# Mutating a minibinder against a Calothrix helix-turn-helix domain protein

The target was a helix-turn-helix domain protein from Calothrix sp. PCC 6303, possibly represented here by just one domain.

Target sequence: MHISYMKLGYNDCSPLGQFILKYLREEDLTLKDLATKSGLTRPGLRSMLEKRGSPTETSLIKLAKGMGVSPRLLLQLKHQNEIENPITPDAIDLFLKAVEELIKVFTEVTKNLPEGKRLDKDEILLLAVKSARLIDY

Starting binder: MTDEERIALLEKNGYAKAVLERLRSQQKRLADEARGYGSEELAQKVERAYNYAIRQLGRLVYN

Backbone model:
């Protein structure tokens, strides 16, 4: 498990930061590994974990590509209270509905799999997001 | 085994069939919602997303 080695507590992170930390745990990657994959600096990625962080849209697009998720998901996580012009509010809404529904389905399915094949919560989240991201692409 | 073969097996397993039907119902409902917004393109993206999820279900059940 590669939860932040910088002693930043999970609950001290922004929603974007929490999503990143869950991804690192699921993929067994360090923060440096993800920064390298995304074409970002480690300090730049580190700053995104903090509630005070204000990552640029360009940085979030790079991060999304490195993580294999929709840039819109990361932008939404960055802007919890920001008012968005609705170019595709319907796509974001459908994406989030799909993620929620797929999490429920895969959670139920894994309980009926042999113990050695069961997915944990982080694996289920990643699978749901990987499936639903096609709504934005 | 191909994903198509795995999906055929899901159709024959009572529990897995119920899960497959649930996914197809969700797919139809959300795609219809996208069409209600006037976007056939978005509906097709929803359909592709759920087709991917169905393939992953097959791989989880029948590796």
């Amino acid at each position: 498990m590669h939860i932040s080695y910088m002693k930043l507590g999970y609950n001290d992170c922004s929603p974007l930061g929490q999503f990143i930390l869950k991804y690192l745990r699921e993929e067994d990657l360090t923060l440096k590994d993800l920064a390298t994959k995304s074409g970002l600096t480690r300090p730049g990625l580190r700053s995104m974990l903090e509630k005070r962080g204000s990552p640029t849209e360009t940085s979030l697009i790079k991060l999304a590509k490195g993580m294999g998720v929709s840039p819109r998901l990361l932008l939404q996580l960055k802007h919890q209270n920001e008012i968005e012009n609705p170019i595709t509010p319907d796509a974001i809404d459908l994406f989030l509905k799909a993620v929620e529904e797929l999490i429920k389905v895969f959670t139920e399915v894994t309980k009926n799999l042999p113990e050695g094949k069961r997915l944990d919560k982080d694996e289920i989240l990643l699978l749901a997001v990987k499936s639903a991201r096609l709504i934005d692409y | 085994m191909t994903d198509e073969e795995r999906i055929a097996l899901l159709e024959k397993n009572g529990y897995a069939k119920a899960v497959l039907e649930r996914l197809r119902s969700q797919q139809k409902r959300l795609a219809d919602e996208a069409r209600g917004y006037g976007s056939e393109e978005l509906a097709q993206k929803v359909e592709r997303a759920y087709n991917y999820a169905i393939r992953q279900l097959g791989r989880l059940v029948y590796n």

Every structure and binding outcome below was predicted from a computed model, and none was measured.

## Leu23Asn + Leu60Val

With Leu23Asn + Leu60Val, computed binding fell sharply. In the binder's second helix, Leu23 had rested against target Val105, which the polar Asn only grazed. In the third helix, Leu60 had reached target Phe106 and Leu119, but the shorter Val kept only Leu119. New contacts elsewhere apparently could not make up for thinner hydrophobic cover at these sites, and the starting design remained the parent sequence.

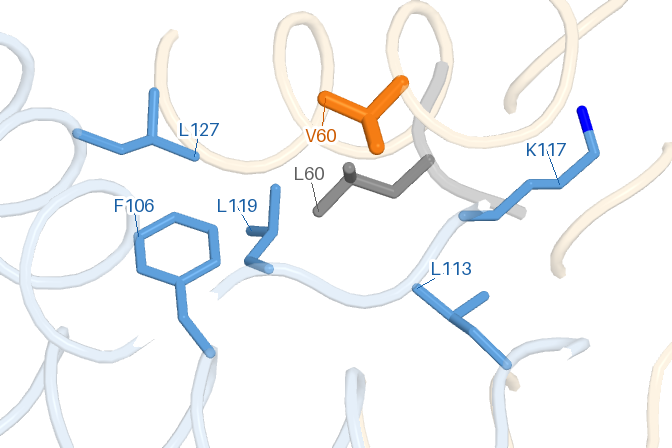
Leu60Val near target Phe106 and Leu119, with the old side chain in gray, the new one in orange and target residues in blue. Only one of the repeated predictions is pictured each time, with dashes for its possible hydrogen bonds; a bond that most other predictions lack is treated as absent in the text.

## Glu11Ala + Lys45Asn

Glu11Ala + Lys45Asn made the design more likely to bind, by the model. Position 11, in the first helix, had no lasting target contact in either form. Lys45, in the third helix, had lain against target Ile135 and Tyr137. Asn gave up Tyr137 but stayed against Ile135 and hydrogen-bonded to its backbone. That bond is a plausible source of the gain, although neither mutation was tested alone. Both entered the parent sequence.

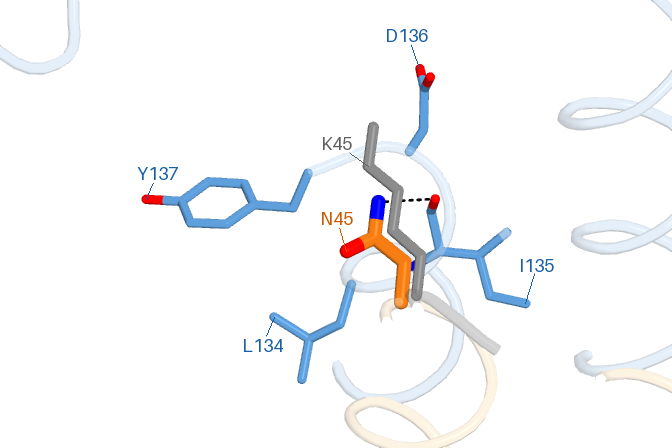
Lys45Asn beside target Ile135 and Tyr137.

## Arg29Ile + Val46Leu

The variant Arg29Ile + Val46Leu was far less likely to bind, by the model, and was discarded. Binder Arg29, in the second helix, had formed a salt bridge with target Glu101, which Ile cannot do. Val46, in the third, had touched target Ile135, where a larger Leu might be cramped. The variant could not be placed reliably on the target, so these explanations rest on the parent's structure.

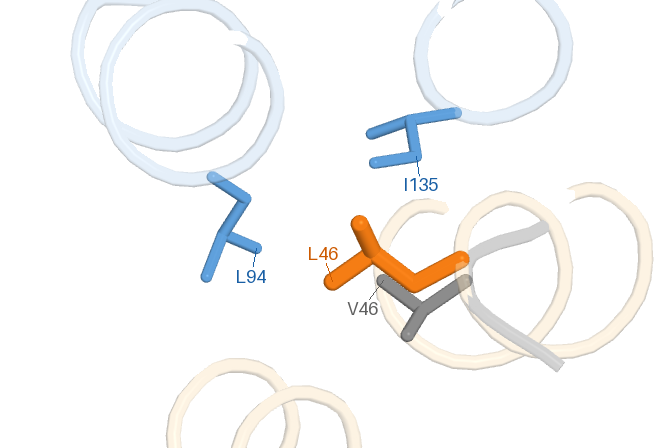
Val46Leu near target Leu94 and Ile135, with the variant laid onto the earlier design's pose.

## Arg29Tyr + Leu42Trp

Computed binding dropped steeply for Arg29Tyr + Leu42Trp, leaving the parent sequence in place. Tyr also lacks the charge to pair with target Glu101. Binder Leu42, early in the third helix, had nestled against target Asp90, Ala91 and Leu94, a space that may be too small for Trp. No dependable complex emerged to show which mattered more.

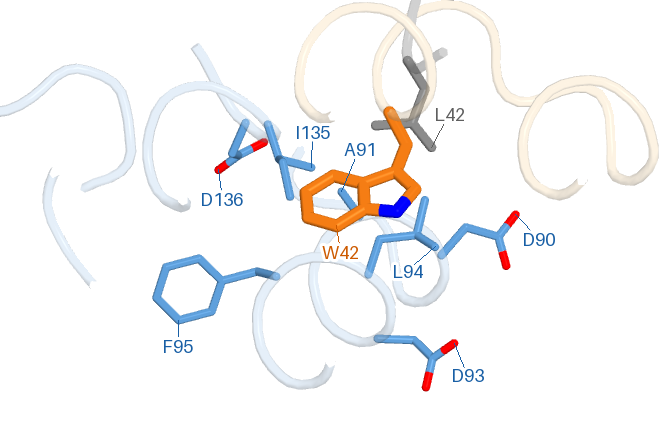
Leu42Trp near target Asp90, Ala91 and Leu94, with the variant laid onto the earlier design's pose.

## Tyr37Arg + Val61Ile

For Tyr37Arg + Val61Ile, computed binding went up. Binder Tyr37, late in the second helix, had contacted target Asp90 and Leu94 and hydrogen-bonded to Asp93. Arg let go of Leu94 but formed salt bridges with both aspartates, at the price of lying near the target's positive Lys97. Binder position 61 only brushed target Leu113, whether as Val or Ile. Charge pairing with this acidic patch therefore seems the likelier explanation, though it was not isolated. Both mutations were carried forward.

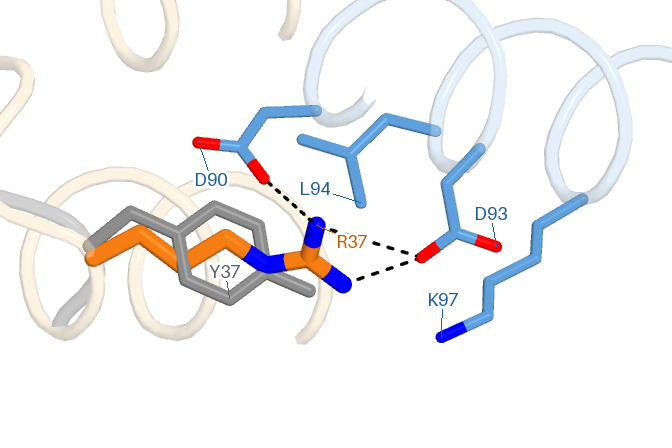
Tyr37Arg among target Asp90, Asp93, Leu94 and Lys97, with the old binder laid onto the new pose.

## Asn13Ser + Leu57Phe

Asn13Ser + Leu57Phe left the design less likely to bind, by the model, and was not kept. Binder position 13, in a loop, made no persistent target contact before or after. In the third helix, Phe57 leaned on target Val109 just as Leu had. The contacts do not explain the decline; either an awkward ring or an altered loop could have contributed.

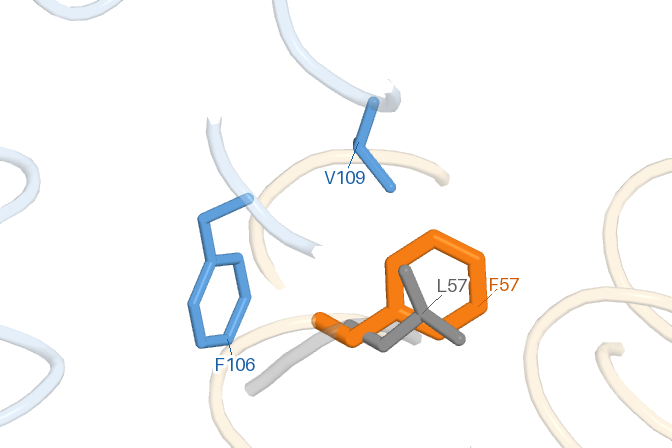
Leu57Phe beside target Phe106 and Val109.

## Tyr50Phe + Leu57Phe

Computed binding also went down with Tyr50Phe + Leu57Phe, so the parent sequence stood. Binder Tyr50, midway along the third helix, had laid its ring against target Ala98 and Leu102 while hydrogen-bonding to Glu101. Phe preserved the ring contacts but had no hydroxyl for the bond. Phe57 again met target Val109. Since the previous variant shared that mutation and also declined, the cost of the missing hydroxyl remains uncertain.

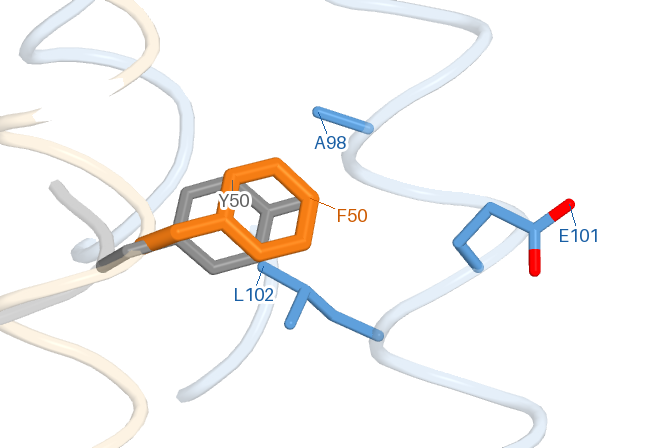
Tyr50Phe beside target Ala98, Glu101 and Leu102.

## Val19Ala + Leu57Phe

Pairing the mutations Val19Ala + Leu57Phe made the design much less likely to bind, by the model, and it was dropped. Binder Val19, in the second helix, had sat against target Val109, which Ala scarcely reached, while Phe57 kept that contact. Binder Ala53 also lost target Leu102, and binder Leu60 lost Phe106. The fall exceeded those of the earlier Phe57 variants, suggesting that Val19's bulk helped seat the binder.

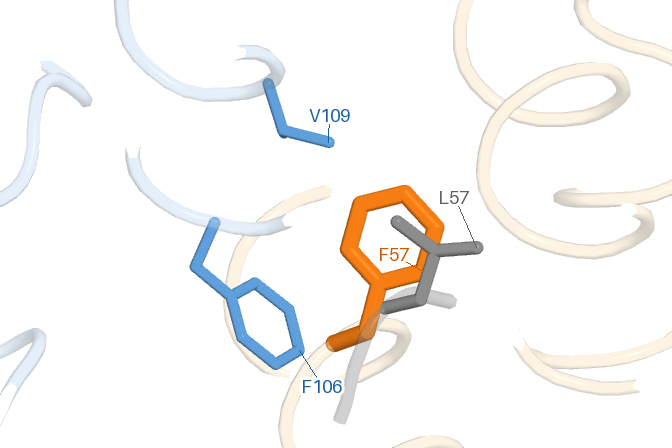
Leu57Phe next to target Phe106 and Val109.

## Tyr15Ser + Leu57Phe

Tyr15Ser + Leu57Phe brought a large drop in computed binding and was set aside. Binder Tyr15, early in the second helix, had rested on target Asn112 and hydrogen-bonded both to it and to the backbone of Glu108. Ser made no lasting contact, although Phe57 still touched target Val109. Binder Tyr50 also lost target Ala98 and Glu101, and binder Leu60 lost Leu113. Tyrosine's long reach probably anchored this end of the interface; Ser offers a hydroxyl, but much closer to the helix.

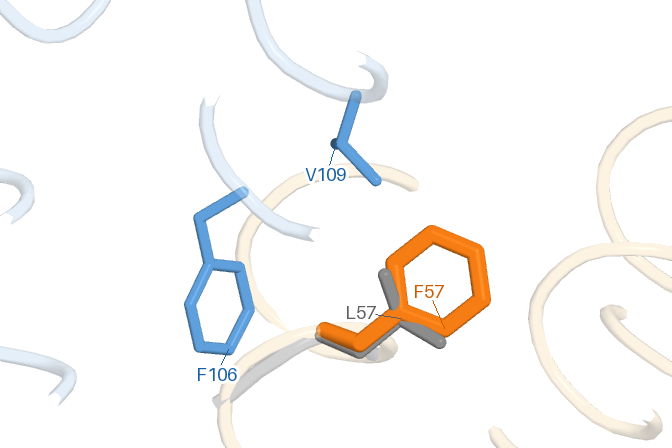
Leu57Phe with target Phe106 and Val109 alongside.

## Arg29Pro + Arg48Lys

By the model, Arg29Pro + Arg48Lys was far less likely to bind, and it went no further. Its position on the target was uncertain. Pro removes the charge that paired with target Glu101 and, lacking a backbone amide hydrogen, tends to disrupt a helix. Binder Arg48, in the third helix, had only skimmed target Leu134, and Lys retains its charge, making Pro29 the stronger suspect.

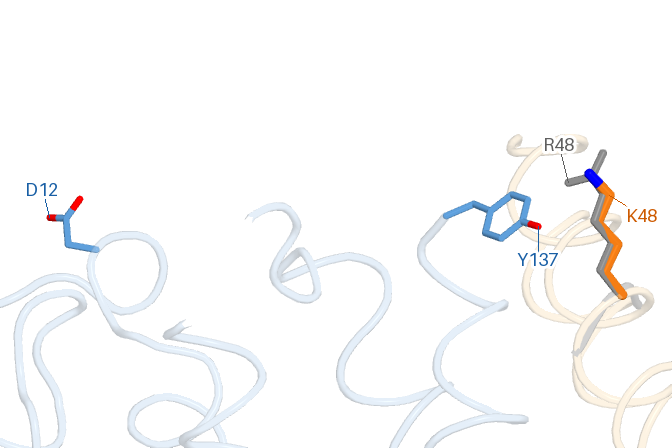
Arg48Lys shown with target Asp12 and Tyr137.

## Leu42Asp + Ala49Arg

Computed binding plunged with Leu42Asp + Ala49Arg, and the parent sequence was retained. With no trustworthy arrangement of the complex, only the old contacts offer clues. Asp would put a negative charge where binder Leu42 had met target Leu94 and the acidic Asp90. Binder Ala49, in the third helix, had fitted against target Ile135, probably with little room for a long, charged Arg.

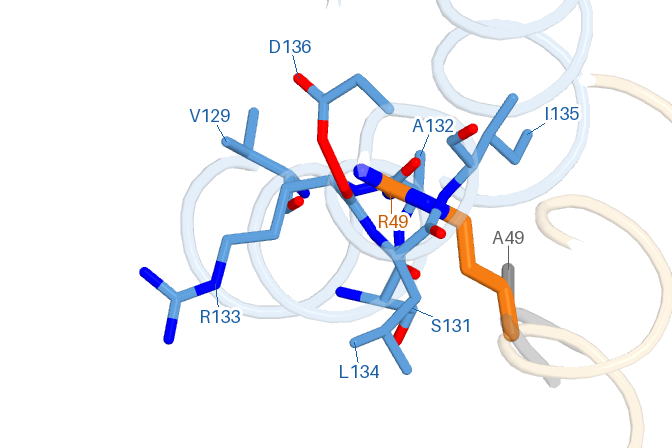
Ala49Arg near target Ser131, Leu134 and Ile135, with the variant laid onto the earlier design's pose.

## Val19Trp + Arg48Val

The Val19Trp + Arg48Val variant was much less likely to bind, by the model, and was not adopted. Binder Trp19 still contacted target Val109, and position 48 remained marginal against target Leu134. However, binder Tyr15 lost its hydrogen bond to target Asn112, and binder Tyr50 lost Ala98. The large ring may have nudged its neighbors out of place. Together with the Ala19 variant, this suggests a site suited to a medium-sized side chain.

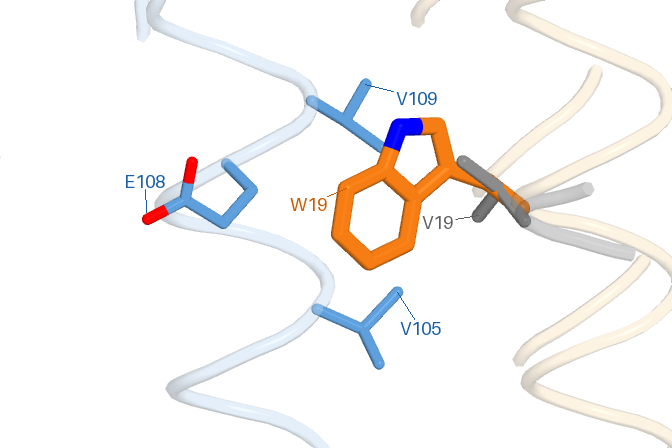
Val19Trp beside target Val105, Glu108 and Val109.

## Tyr15Asp + Ile61Leu

Tyr15Asp + Ile61Leu sent computed binding sharply down and was rejected. The model found no convincing placement. Like Ser, Asp is probably too short to reproduce binder Tyr15's bonds to target Glu108 and Asn112, and it brings a negative charge toward Glu108. Binder Ile61 had made only glancing contact with target Leu113, so its conservative replacement seems the lesser change.

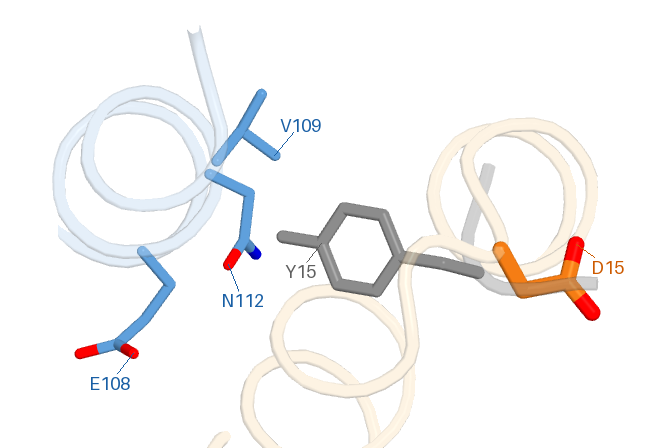
Tyr15Asp near target Glu108, Val109 and Asn112.

## Leu23Phe + Leu42Glu

With Leu23Phe + Leu42Glu, the design became far less likely to bind, by the model, and the parent sequence stayed. The binding geometry was unresolved. Phe may have been too bulky where binder Leu23 met target Val105. Glu42, like Asp before it, would bring a negative charge to target Asp90 while giving up hydrophobic contact with Leu94.

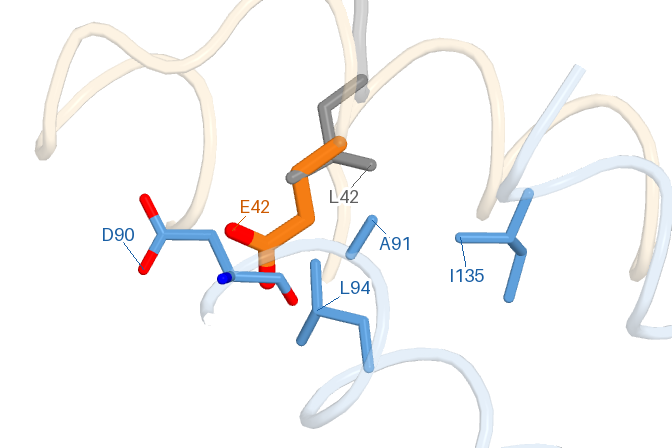
Leu42Glu near target Asp90, Ala91 and Leu94, with the variant laid onto the earlier design's pose.

## Asn45Val + Ala53His

A steep loss of computed binding followed Asn45Val + Ala53His, and neither mutation was kept. Val's side chain cannot make the hydrogen bond that binder Asn45 had formed with the backbone of target Ile135. Binder Ala53, in the third helix, had tucked against target Leu102 and Phe106, where His would add bulk and polarity. Either could be responsible, as the variant had no reliable modeled complex.

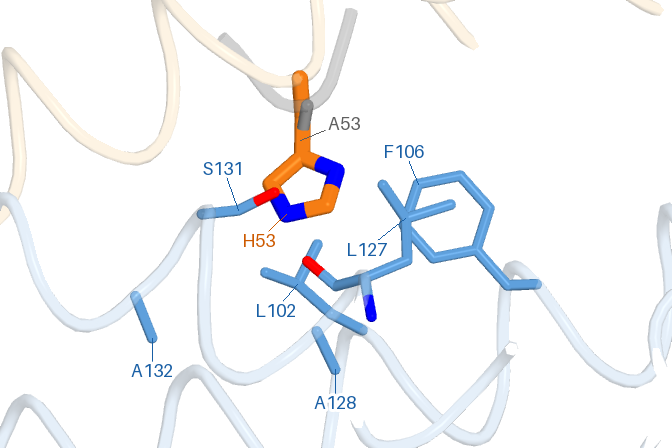
Ala53His near target Leu102 and Phe106, with the variant laid onto the earlier design's pose.

## Gln26Ile + Tyr50Gln

Gln26Ile + Tyr50Gln lowered computed binding and did not replace the parent sequence. In the binder's second helix, Ile26 touched target Glu101 as Gln had. Gln50, however, held none of tyrosine's contacts with target Ala98, Glu101 and Leu102. Binder Ala49 also lost target Ile135, and binder Ala53 lost Leu102 and Phe106. The ring may therefore have helped settle this stretch of the third helix against the target.

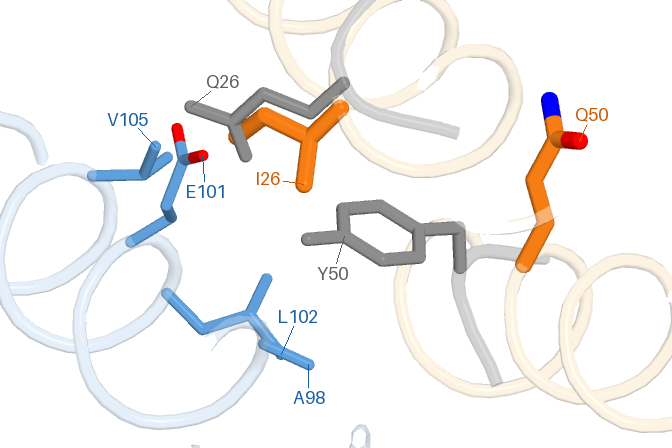
Tyr50Gln and Gln26Ile around target Ala98, Glu101, Leu102 and Val105.

## Tyr15Val + Arg37Glu

The model rated Tyr15Val + Arg37Glu much less likely to bind, and it was abandoned. Val has no side-chain group to replace binder Tyr15's hydrogen bonds to target Glu108 and Asn112. Glu37 reverses the charge facing target Asp90 and Asp93, presumably turning attraction into repulsion despite nearby Lys97. Both readings are inferences, since the binder's placement was unclear.

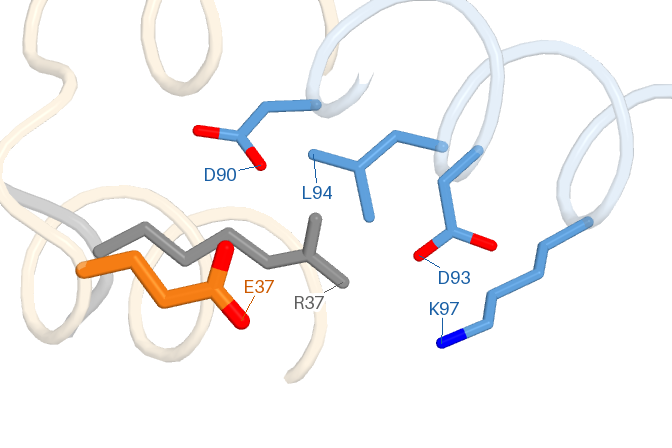
Arg37Glu near target Asp90, Asp93 and Lys97, with the variant laid onto the earlier design's pose.

## Leu23Tyr + Tyr50Leu

Computed binding went far down for Leu23Tyr + Tyr50Leu, which yielded no credible complex and was not kept. Tyr23 would place a large ring where binder Leu23 had fitted against target Val105. Leu50 stays hydrophobic but lacks both the flat ring that met target Ala98 and Leu102 and the hydroxyl that bonded to Glu101. Their separate effects could not be told apart.

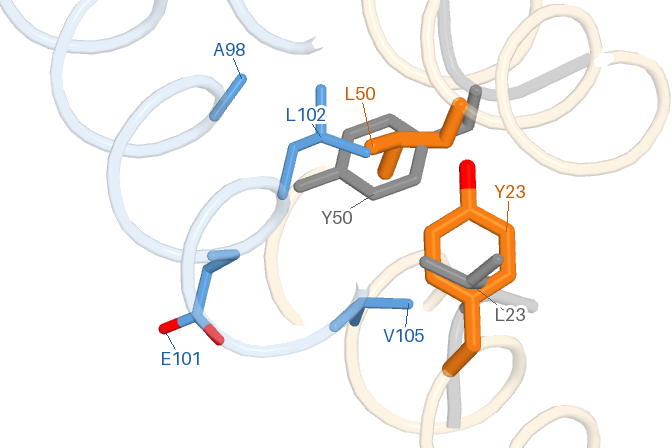
Tyr50Leu and Leu23Tyr near target Ala98, Glu101, Leu102 and Val105.

## The resulting design

The best design carried Glu11Ala + Tyr37Arg + Lys45Asn + Val61Ile. It was far more likely to bind than the starting design, by the model, and its interface was predicted with confidence.

Final binder: MTDEERIALLAKNGYAKAVLERLRSQQKRLADEARGRGSEELAQNVERAYNYAIRQLGRLIYN

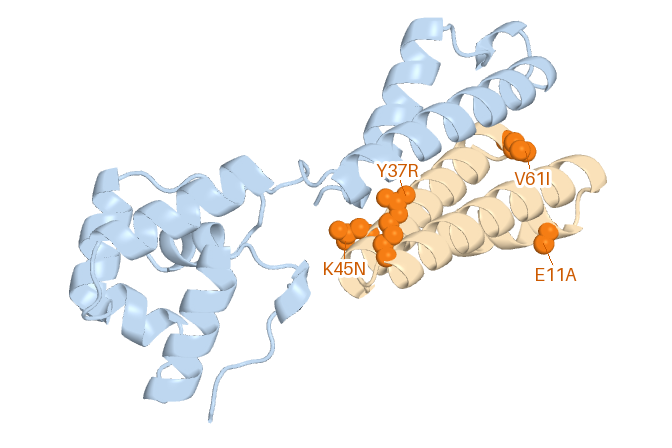
The whole final complex, with the target in pale blue, the binder in pale orange and side chains that differ from the start as orange spheres.

## What this target wants from a binder

The predictions favored two binder helices covering the target's hydrophobic surface with closely fitted side chains. Medium-sized aliphatic residues suited binder positions 19 and 57 against target Val109, 23 against Val105, 42 against Leu94, and 60 against Phe106 and Leu119. Small ones suited positions 46 and 49 against target Ile135, and 53 against Leu102 and Phe106.

The favored polar contacts needed both reach and the appropriate chemistry. Binder Tyr15 bonded to target Asn112 and the Glu108 backbone, while Tyr50 combined ring contacts with a bond to target Glu101. Binder Arg29 paired with target Glu101, Arg37 paired with Asp90 and Asp93, and Asn45 bonded to the Ile135 backbone.

The predictions argued against aromatic rings at binder positions 19, 23, 42 and 57, shorter side chains at 19 and 60, a polar residue at 23, and bulk at 49 and 53. They also disfavored acids facing target Asp90, proline within the second helix, and replacement of Tyr15, Arg29 or Tyr50. Because every variant carried a pair of mutations, these preferences for individual positions remain inferences.